# A nanobody against the endoribonuclease YoeB

Target, YoeB from Pleurocapsales: MSRAVVFDRQFRDDLRWWFRKDKKISDRILNLVEATIADPFTGIGKPEHLKYFPGSRWSRRINQEHRLVYQVSDHKIVFLQCRYHY

Starting nanobody: QVQLQESGGGLVQAGGSLRLTCALSERTSGILELGWFRQPPGKEREFVASLLSRLGRTHYTDSVKGRFTISRDNAENTLYLQMNSLKTEDTAVYYCAAGIVLPDSDPGDYDYWGQGTQVTVSS

A model of the two together, with the target as the first chain:
């Protein structure tokens, strides 16, 4: 049974900002989202567990300055943001 | 700039079917979410269905689940809403919409809207 997918308000605002600013980066973010849904722990963007944060929070690299940040549970993946670096 | 145009509305008896069509002005394969909303008489606009076409995911409001089907024809650049087993409470103006990311049902997250098509379901 696949996990439910949730896009948080901040993630949606970030992606909308990227779409206006640089469509190539928004396309890369969507590739990372697809990869995360397929397997949240492996794949492109060097998935990394952010152990200083509560829960199962992970990141994937968009580029040097920006990260896709998401949270994984048994039942869902929540995409939290795709702008800036934690 | 994407422009959207709905068609296929009309008067139908309860239990009947309609297929709404939304023509998009240009290829929109890069748009993340296509959706349908409706505004019943005297009520606020409410979510009906969405298609996150890049990820192949659909979402329906509970009251239409199993009766309505959202779909897309990439060759015709067209979004559809197949409405079966229509009820009088489905009476509304139906809008198609397009946006960047819409996993939930918030109309504020959709960037482009059609002008609407009236669906009236009589008992």
């Amino acid at each position: 049974m696949s996990r439910a997918v949730v896009f948080d308000r901040q993630f949606r605002d970030d992606l909308r900002w990227w779409f206006r600013k640089d469509k190539k980066i928004s396309d890369r973010i969507l590739n990372l989202v697809e990869a995360t849904i397929a397997d949240p722990f492996t794949g492109i963007g060097k998935p990394e567990h952010l152990k200083y944060f509560p829960g199962s929070r992970w990141s994937r690299r968009i580029n040097q300055e920006h990260r896709l940040v998401y949270q994984v549970s048994d039942h869902k993946i929540v995409f939290l943001q795709c702008r800036y670096h934690y | 700039q994407v422009q959207l145009q709905e068609s296929g509305g009309g008067l139908v008896q309860a239990g009947g079917s309609l297929r709404l069509t939304c023509a998009l002005s240009e290829r929109t394969s890069g748009i993340l979410e296509l959706g349908w909303f409706r505004q019943p008489p005297g009520k606020e606009r409410e979510f009906v269905a969405s298609l996150l076409s890049r990820l192949g995911r659909t979402h329906y409001t509970d009251s239409v689940k199993g009766r309505f089907t959202i779909s897309r024809d990439n060759a015709e650049n067209t979004l559809y809403l197949q409405m079966n087993s229509l009820k009088t409470e489905d009476t509304a103006v139906y809008y198609c919409a397009a946006g960047i990311v819409l996993p939930d049902s918030d109309p504020g997250d959709y960037d482009y809207w059609g002008q609407g098509t009236q669906v009236t379901v009589s008992s």

The site was mostly helical: YoeB's hydrophobic Leu15, Phe19 and Leu30 lay among basic Arg12 and Arg16 and polar Asp27, Asn31 and Glu34, with Val5 and Phe7 on an adjoining strand. All structures and effects on binding were computational predictions, never measurements. Numbering is sequential along each chain. Each variant mutated the incumbent, the best nanobody so far, and was compared with it.

Variant 1. Arg54Pro + Leu55Glu + Asp104Gly. In CDR2, Arg54 bonded to target Asp27, Asn31 and Glu34, and Leu55 lay against Glu34; CDR3's Asp104 paired with target Arg12. Predicted binding was looser. No reliable pose emerged, plausibly because salt bridges were removed and an acid was placed beside target Glu34.

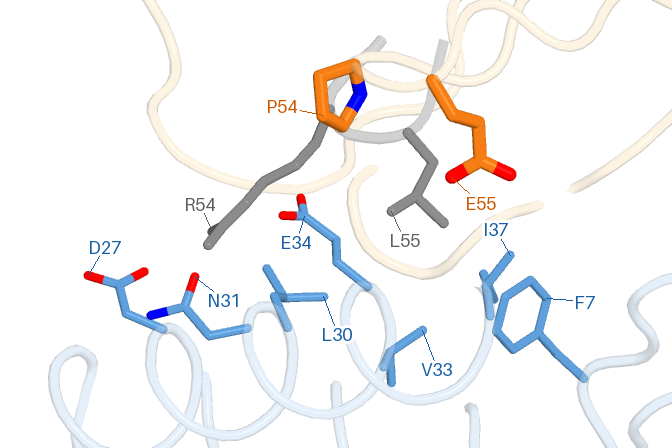
Arg54Pro + Leu55Glu near target Asp27, Asn31 and Glu34, with old side chains gray, new ones orange and target residues blue. In every panel, a dashed line is a polar contact in that particular model; the description keeps to bonds found in a majority of the models.

Variant 2. Glu33Thr + Val101Gly. CDR1's Glu33 had no steady contact, and CDR3's Val101 grazed target Arg12 and Leu15. The predicted bond was stronger, and both mutations were kept. Thr33 also stayed clear, while Gly101 brushed target Phe19. Binder Leu55 gained target Phe7 and Leu102 gained target Arg12, perhaps because glycine let the loops settle closer.

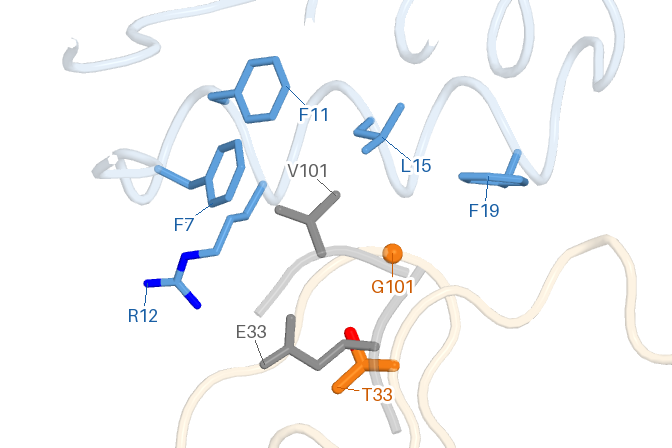
Val101Gly + Glu33Thr with target Arg12, Leu15 and Phe19.

Variant 3. Ser29Tyr + Leu52Ile. CDR1's Ser29 skimmed target Phe19, and CDR2's Leu52 rested on target Phe7. The variant was predicted to outperform the incumbent and replaced it. Ile52 lost steady contact, but Tyr29 covered target Phe19 and Lys23 and hydrogen-bonded to the Lys23 backbone, making the ring the likelier contributor.

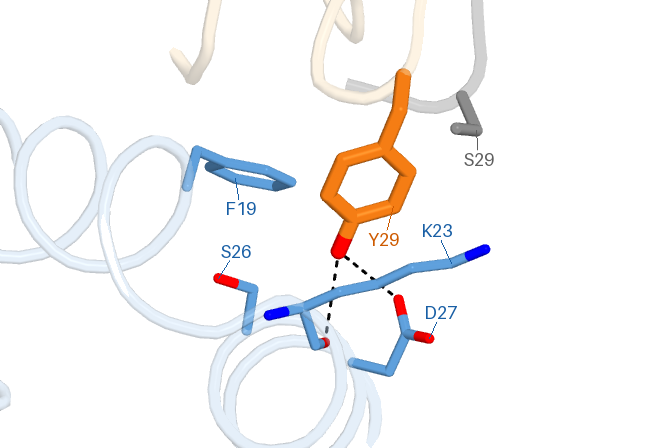
Ser29Tyr beside target Phe19 and Lys23.

Variant 4. Tyr29Ser + Asp109Ser. Tyr29 lay over target Phe19 and Lys23; CDR3's Asp109 paired with target Arg9. Predicted binding was essentially unchanged, and the incumbent stayed. Ser29 hydrogen-bonded to target Lys23, Ser109 grazed target Arg16, and binder Ile52 reached target Phe7, possibly offsetting the losses.

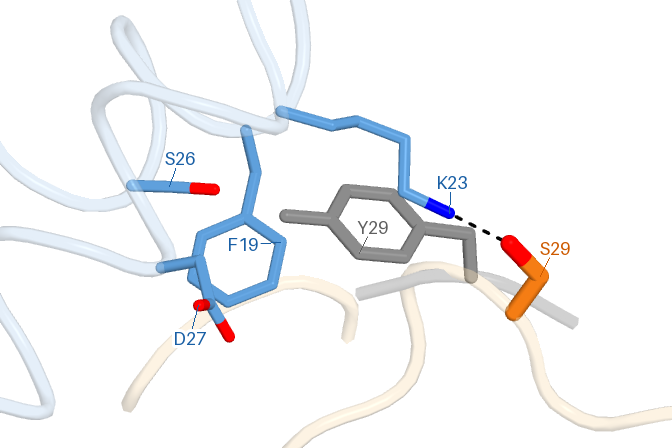
Tyr29Ser beside target Phe19 and Lys23.

Variant 5. Tyr29Phe + Gly101Val + Asp111Thr. Tyr29 held target Phe19 and Lys23, Gly101 brushed Phe19, and CDR3's Asp111 formed a salt bridge with target Arg16. The nanobody was predicted to bind far more loosely. The pose shifted: Phe29 moved to target Asp27, Leu30 and Asn31, Val101 met target Phe7, and Thr111 disengaged. Lost polar anchors and added bulk may both have displaced it.

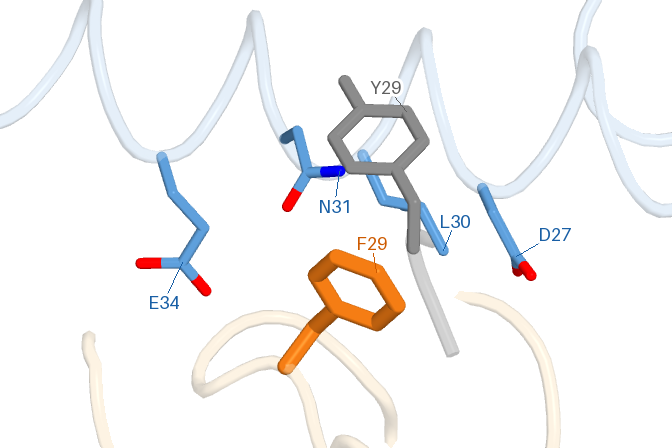
Tyr29Phe, designs superposed, near target Asp27, Leu30 and Asn31.

Variant 6. Leu55Ala + Arg57Ile. In CDR2, Leu55 contacted target Phe7, Val33 and Glu34, and Arg57 lay on target Val5. The modelled bond was much weaker. Ile57 kept Val5, but Ala55 lost contact and binder Arg54 stopped packing on target Glu34. In this setting, alanine apparently left a gap.

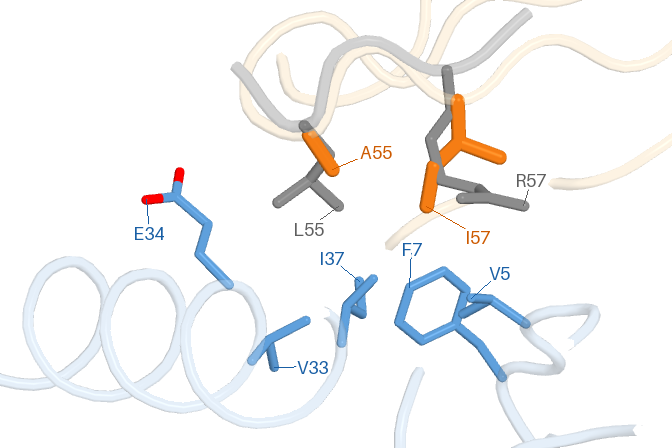
Leu55Ala + Arg57Ile near target Val5, Phe7 and Glu34.

Variant 7. Pro103Ala + Pro107Glu. Neither CDR3 proline touched YoeB steadily. The variant matched the incumbent in prediction and was not adopted. Both replacements also stayed off the target, suggesting that this pose did not need the prolines' rigidity.

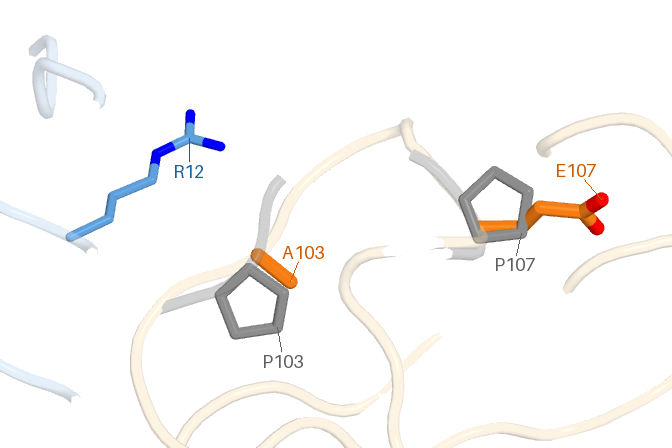
Pro103Ala + Pro107Glu with target Arg12.

Variant 8. Tyr29Ser + Ile52Glu + Asp111Thr. Tyr29 engaged target Phe19 and Lys23, Ile52 had no steady partner, and Asp111 paired with target Arg16. Predicted binding was severely impaired, with no dependable pose. Besides removing two sets of contacts, the mutations probably brought a charge near hydrophobic target Phe7.

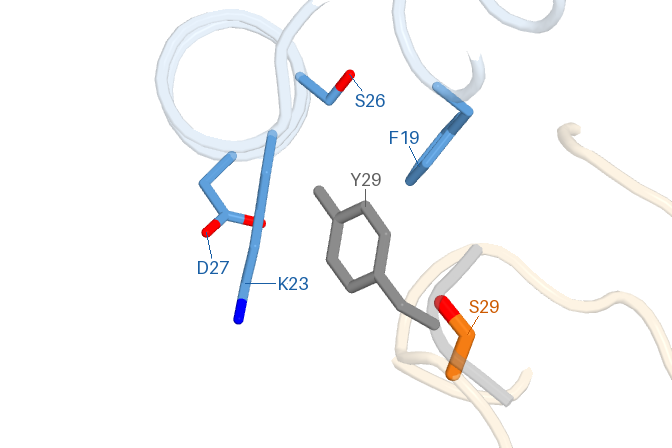
Tyr29Ser, overlaid on the incumbent's pose, beside target Phe19 and Lys23.

Variant 9. Tyr29Ser + Asp111Thr. The same contacts with target Phe19, Lys23 and Arg16 were at stake, now with Ile52 retained. Predicted binding was looser than the incumbent's. Neither new residue held contact, although binder Asp109 took over Arg16. The milder loss implicated Glu52 in variant 8, while comparison with variant 4 pointed tentatively to Asp111's value.

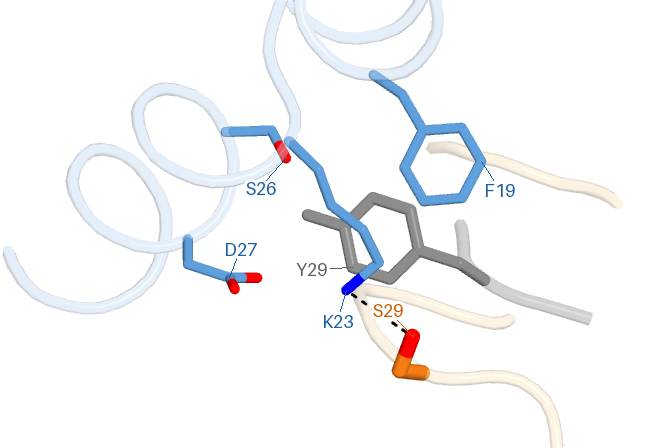
Tyr29Ser with target Phe19, Lys23 and Asp27.

Variant 10. Tyr29Trp + Leu32Phe + Asp104Trp. Tyr29 covered target Phe19 and Lys23, CDR1's Leu32 touched target Phe19 and Leu30, and Asp104 grazed target Arg12. The computed bond was far weaker. Trp29 kept only Lys23, and Phe32 and Trp104 found no steady partners, suggesting that the larger rings fitted poorly.

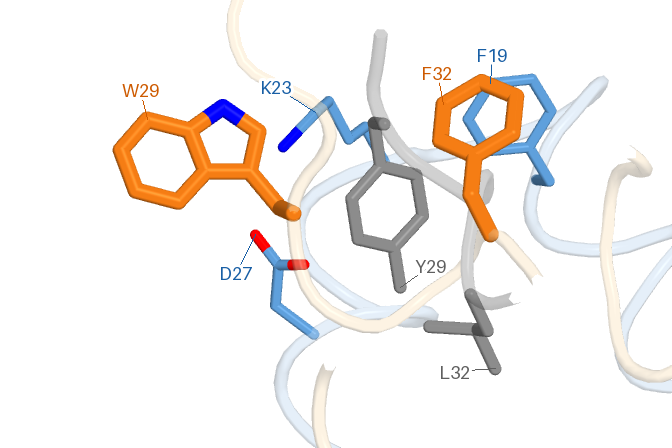
Tyr29Trp + Leu32Phe, designs superposed, near target Phe19 and Lys23.

Variant 11. Leu32Thr + Leu102Gly. Leu32 sat against target Phe19 and Leu30, and CDR3's Leu102 against target Phe7, Phe11 and Leu15. The variant was predicted to underperform the incumbent. Thr32 retained only Phe19, and Gly102 merely skimmed target Phe7 and Arg12. Shrinking both leucines probably left too much hydrophobic surface uncovered.

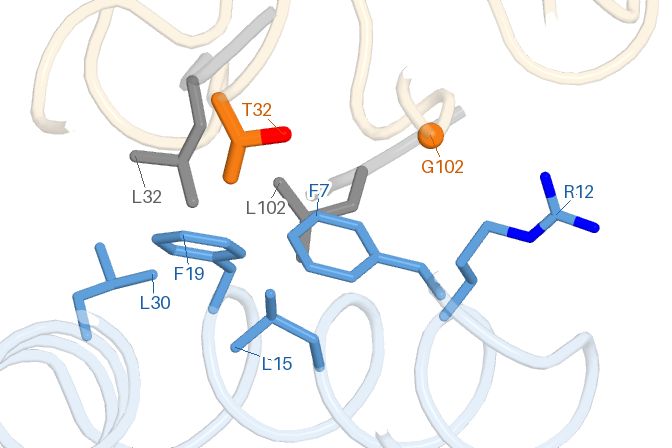
Leu32Thr + Leu102Gly, designs superposed, near target Phe7, Leu15, Phe19 and Leu30.

Variant 12. Arg57Ile + Gly99Ala. Arg57 lay on target Val5; CDR3's Gly99 had no steady contact. Predicted binding improved, and this became the incumbent. Ile57 reached both target Val5 and Phe7, a suitable patch for a branched hydrocarbon. Ala99 stayed off the target but may have stiffened its loop. The gain cast suspicion on Leu55Ala in variant 6.

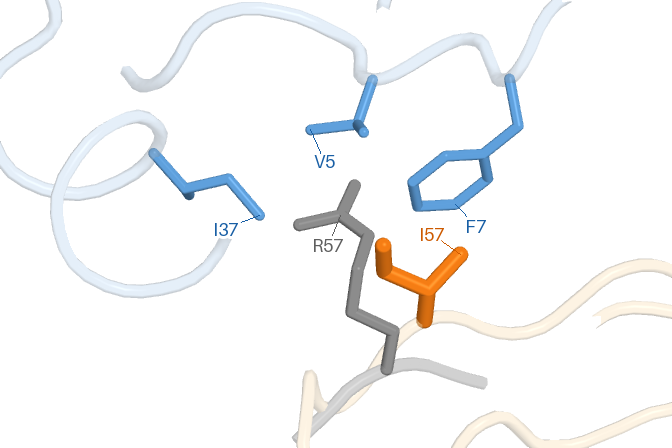
Arg57Ile beside target Val5 and Phe7.

Variant 13. Ile100Met + Asp104Glu. CDR3's Ile100 rested on target Phe19 and made a backbone hydrogen bond to target Arg16; Asp104 bridged target Arg9 and Arg12. The nanobody was predicted to bind more loosely. Met100 only brushed its partners, and Glu104 kept Arg12 alone. The longer, more flexible side chains seemingly fitted less precisely.

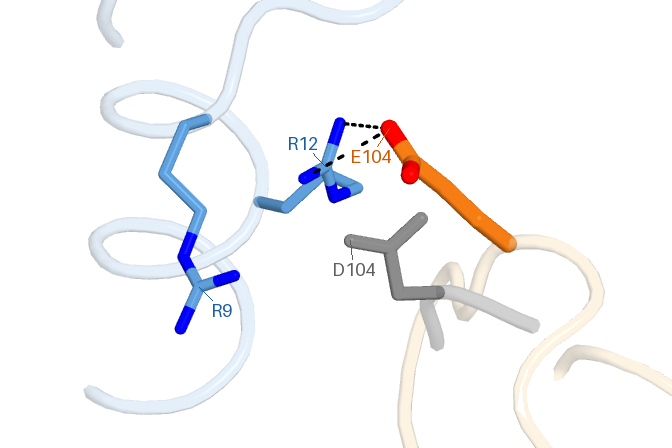
Asp104Glu near target Arg9 and Arg12.

Variant 14. Leu55Ala + Leu102Gly + Pro103Ala. Leu55 touched target Val33 and Glu34, Leu102 covered target Phe7, Phe11, Arg12 and Leu15, and Pro103 made a backbone hydrogen bond to Arg12. The predicted bond was far stronger, and all three were kept. The pose shifted, with Ala55 on target Ile37 and Gly102 and Ala103 grazing target Phe7. Binder Leu32 gained Phe7, Val2 reached target Phe19, and Glu26 paired with target Lys23, which Tyr29 released. Each mutation had appeared earlier without a gain; together, the smaller residues may have allowed a new fit.

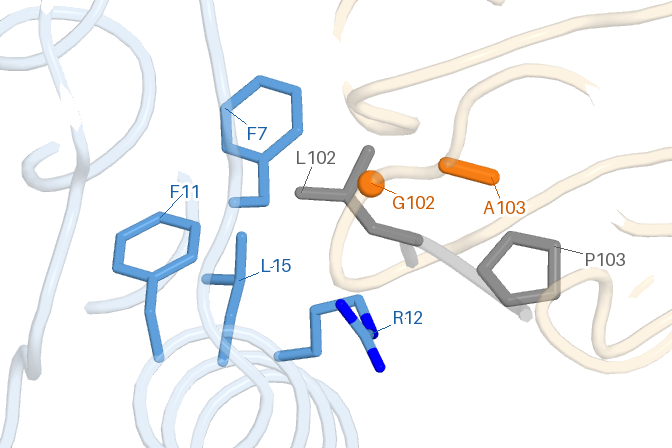
Leu102Gly + Pro103Ala near target Phe7, Phe11, Arg12 and Leu15.

Variant 15. Arg54Leu + Gly101Leu. Arg54 bonded to target Asp27 and Asn31 and lay along Leu30 and Glu34; Gly101 lightly touched target Phe7, Phe11, Arg12, Leu15 and Arg16. The variant fell far below the incumbent in prediction and yielded no trustworthy pose. Leucine could not supply arginine's polar bonds, and at 101 it probably crowded the target.

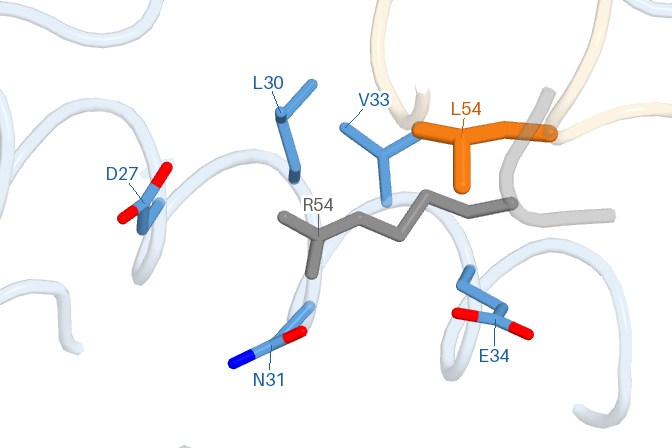
Arg54Leu near target Asp27, Asn31 and Glu34.

Variant 16. Ile52Val + Asp111Glu. Ile52 now contacted target Val5 and Phe7, and Asp111 paired with target Arg16. Predicted binding was greatly impaired. Val52 kept only Phe7, Glu111 preserved the salt bridge, and binder Glu26 lost target Lys23. These modest changes did not fully explain so large a drop.

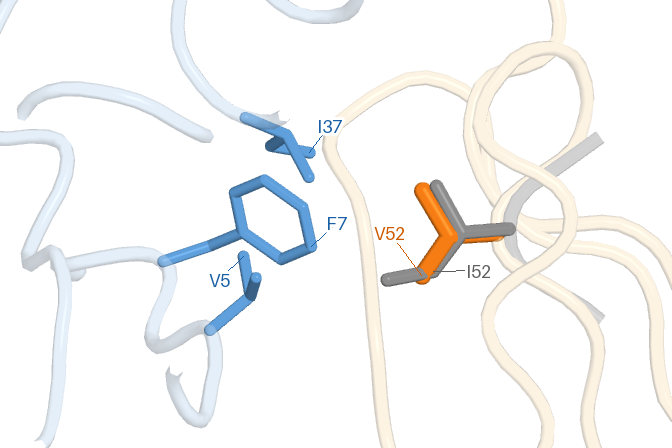
Ile52Val beside target Val5 and Phe7.

Variant 17. Ile57Leu + Ile100Thr + Gly101Met. Ile57 rested on target Ile37, Ile100 on target Arg16 and Phe19, and Gly101 lay close along the same helix. Predicted binding was far looser, and no pose was convincing. Crowding by Met101 and reduced hydrophobic cover from Thr100 were plausible causes, though neither was isolated.

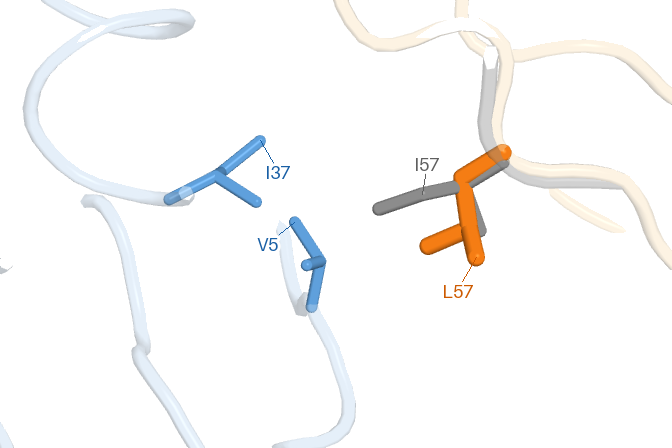
Ile57Leu, overlaid on the incumbent's pose, near target Val5 and Ile37.

Variant 14 finished best overall, with a confidently modelled interface and far stronger predicted binding than the start. It carried Ser29Tyr + Glu33Thr + Leu52Ile + Leu55Ala + Arg57Ile + Gly99Ala + Val101Gly + Leu102Gly + Pro103Ala.

Final nanobody: QVQLQESGGGLVQAGGSLRLTCALSERTYGILTLGWFRQPPGKEREFVASLISRAGITHYTDSVKGRFTISRDNAENTLYLQMNSLKTEDTAVYYCAAAIGGADSDPGDYDYWGQGTQVTVSS

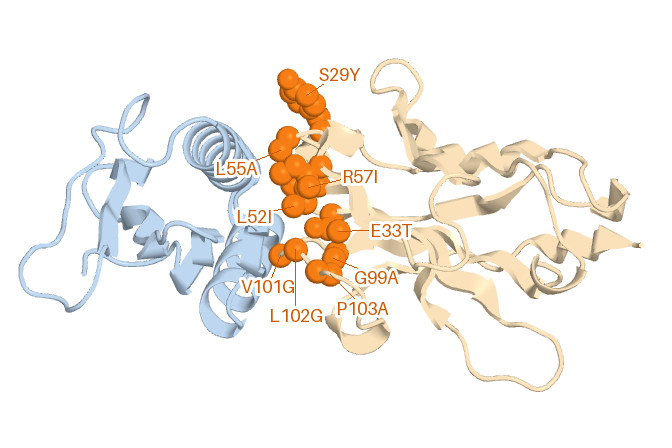
The final complex, with YoeB pale blue, the nanobody pale orange and mutated side chains as orange spheres.

For this target, the predictions favored an aliphatic core: binder Leu32 on target Phe7, Phe11, Leu15 and Leu30, Ile52 on target Val5 and Phe7, Ile57 on target Ile37, and Ile100 on target Phe19. Complementary charges surrounded it, with binder Arg54 facing target Asp27 and Asn31, and binder Glu26, Asp109 and Asp111 meeting target Lys23, Arg12 and Arg16, respectively. They also favored glycine at binder position 101 and, in combination, small residues at 55, 102 and 103. They disfavored a charge at 52 and, with the caveat that mutations came in groups, bulk at 101, resizing Leu32, and replacing Arg54, Ile100 or Asp111.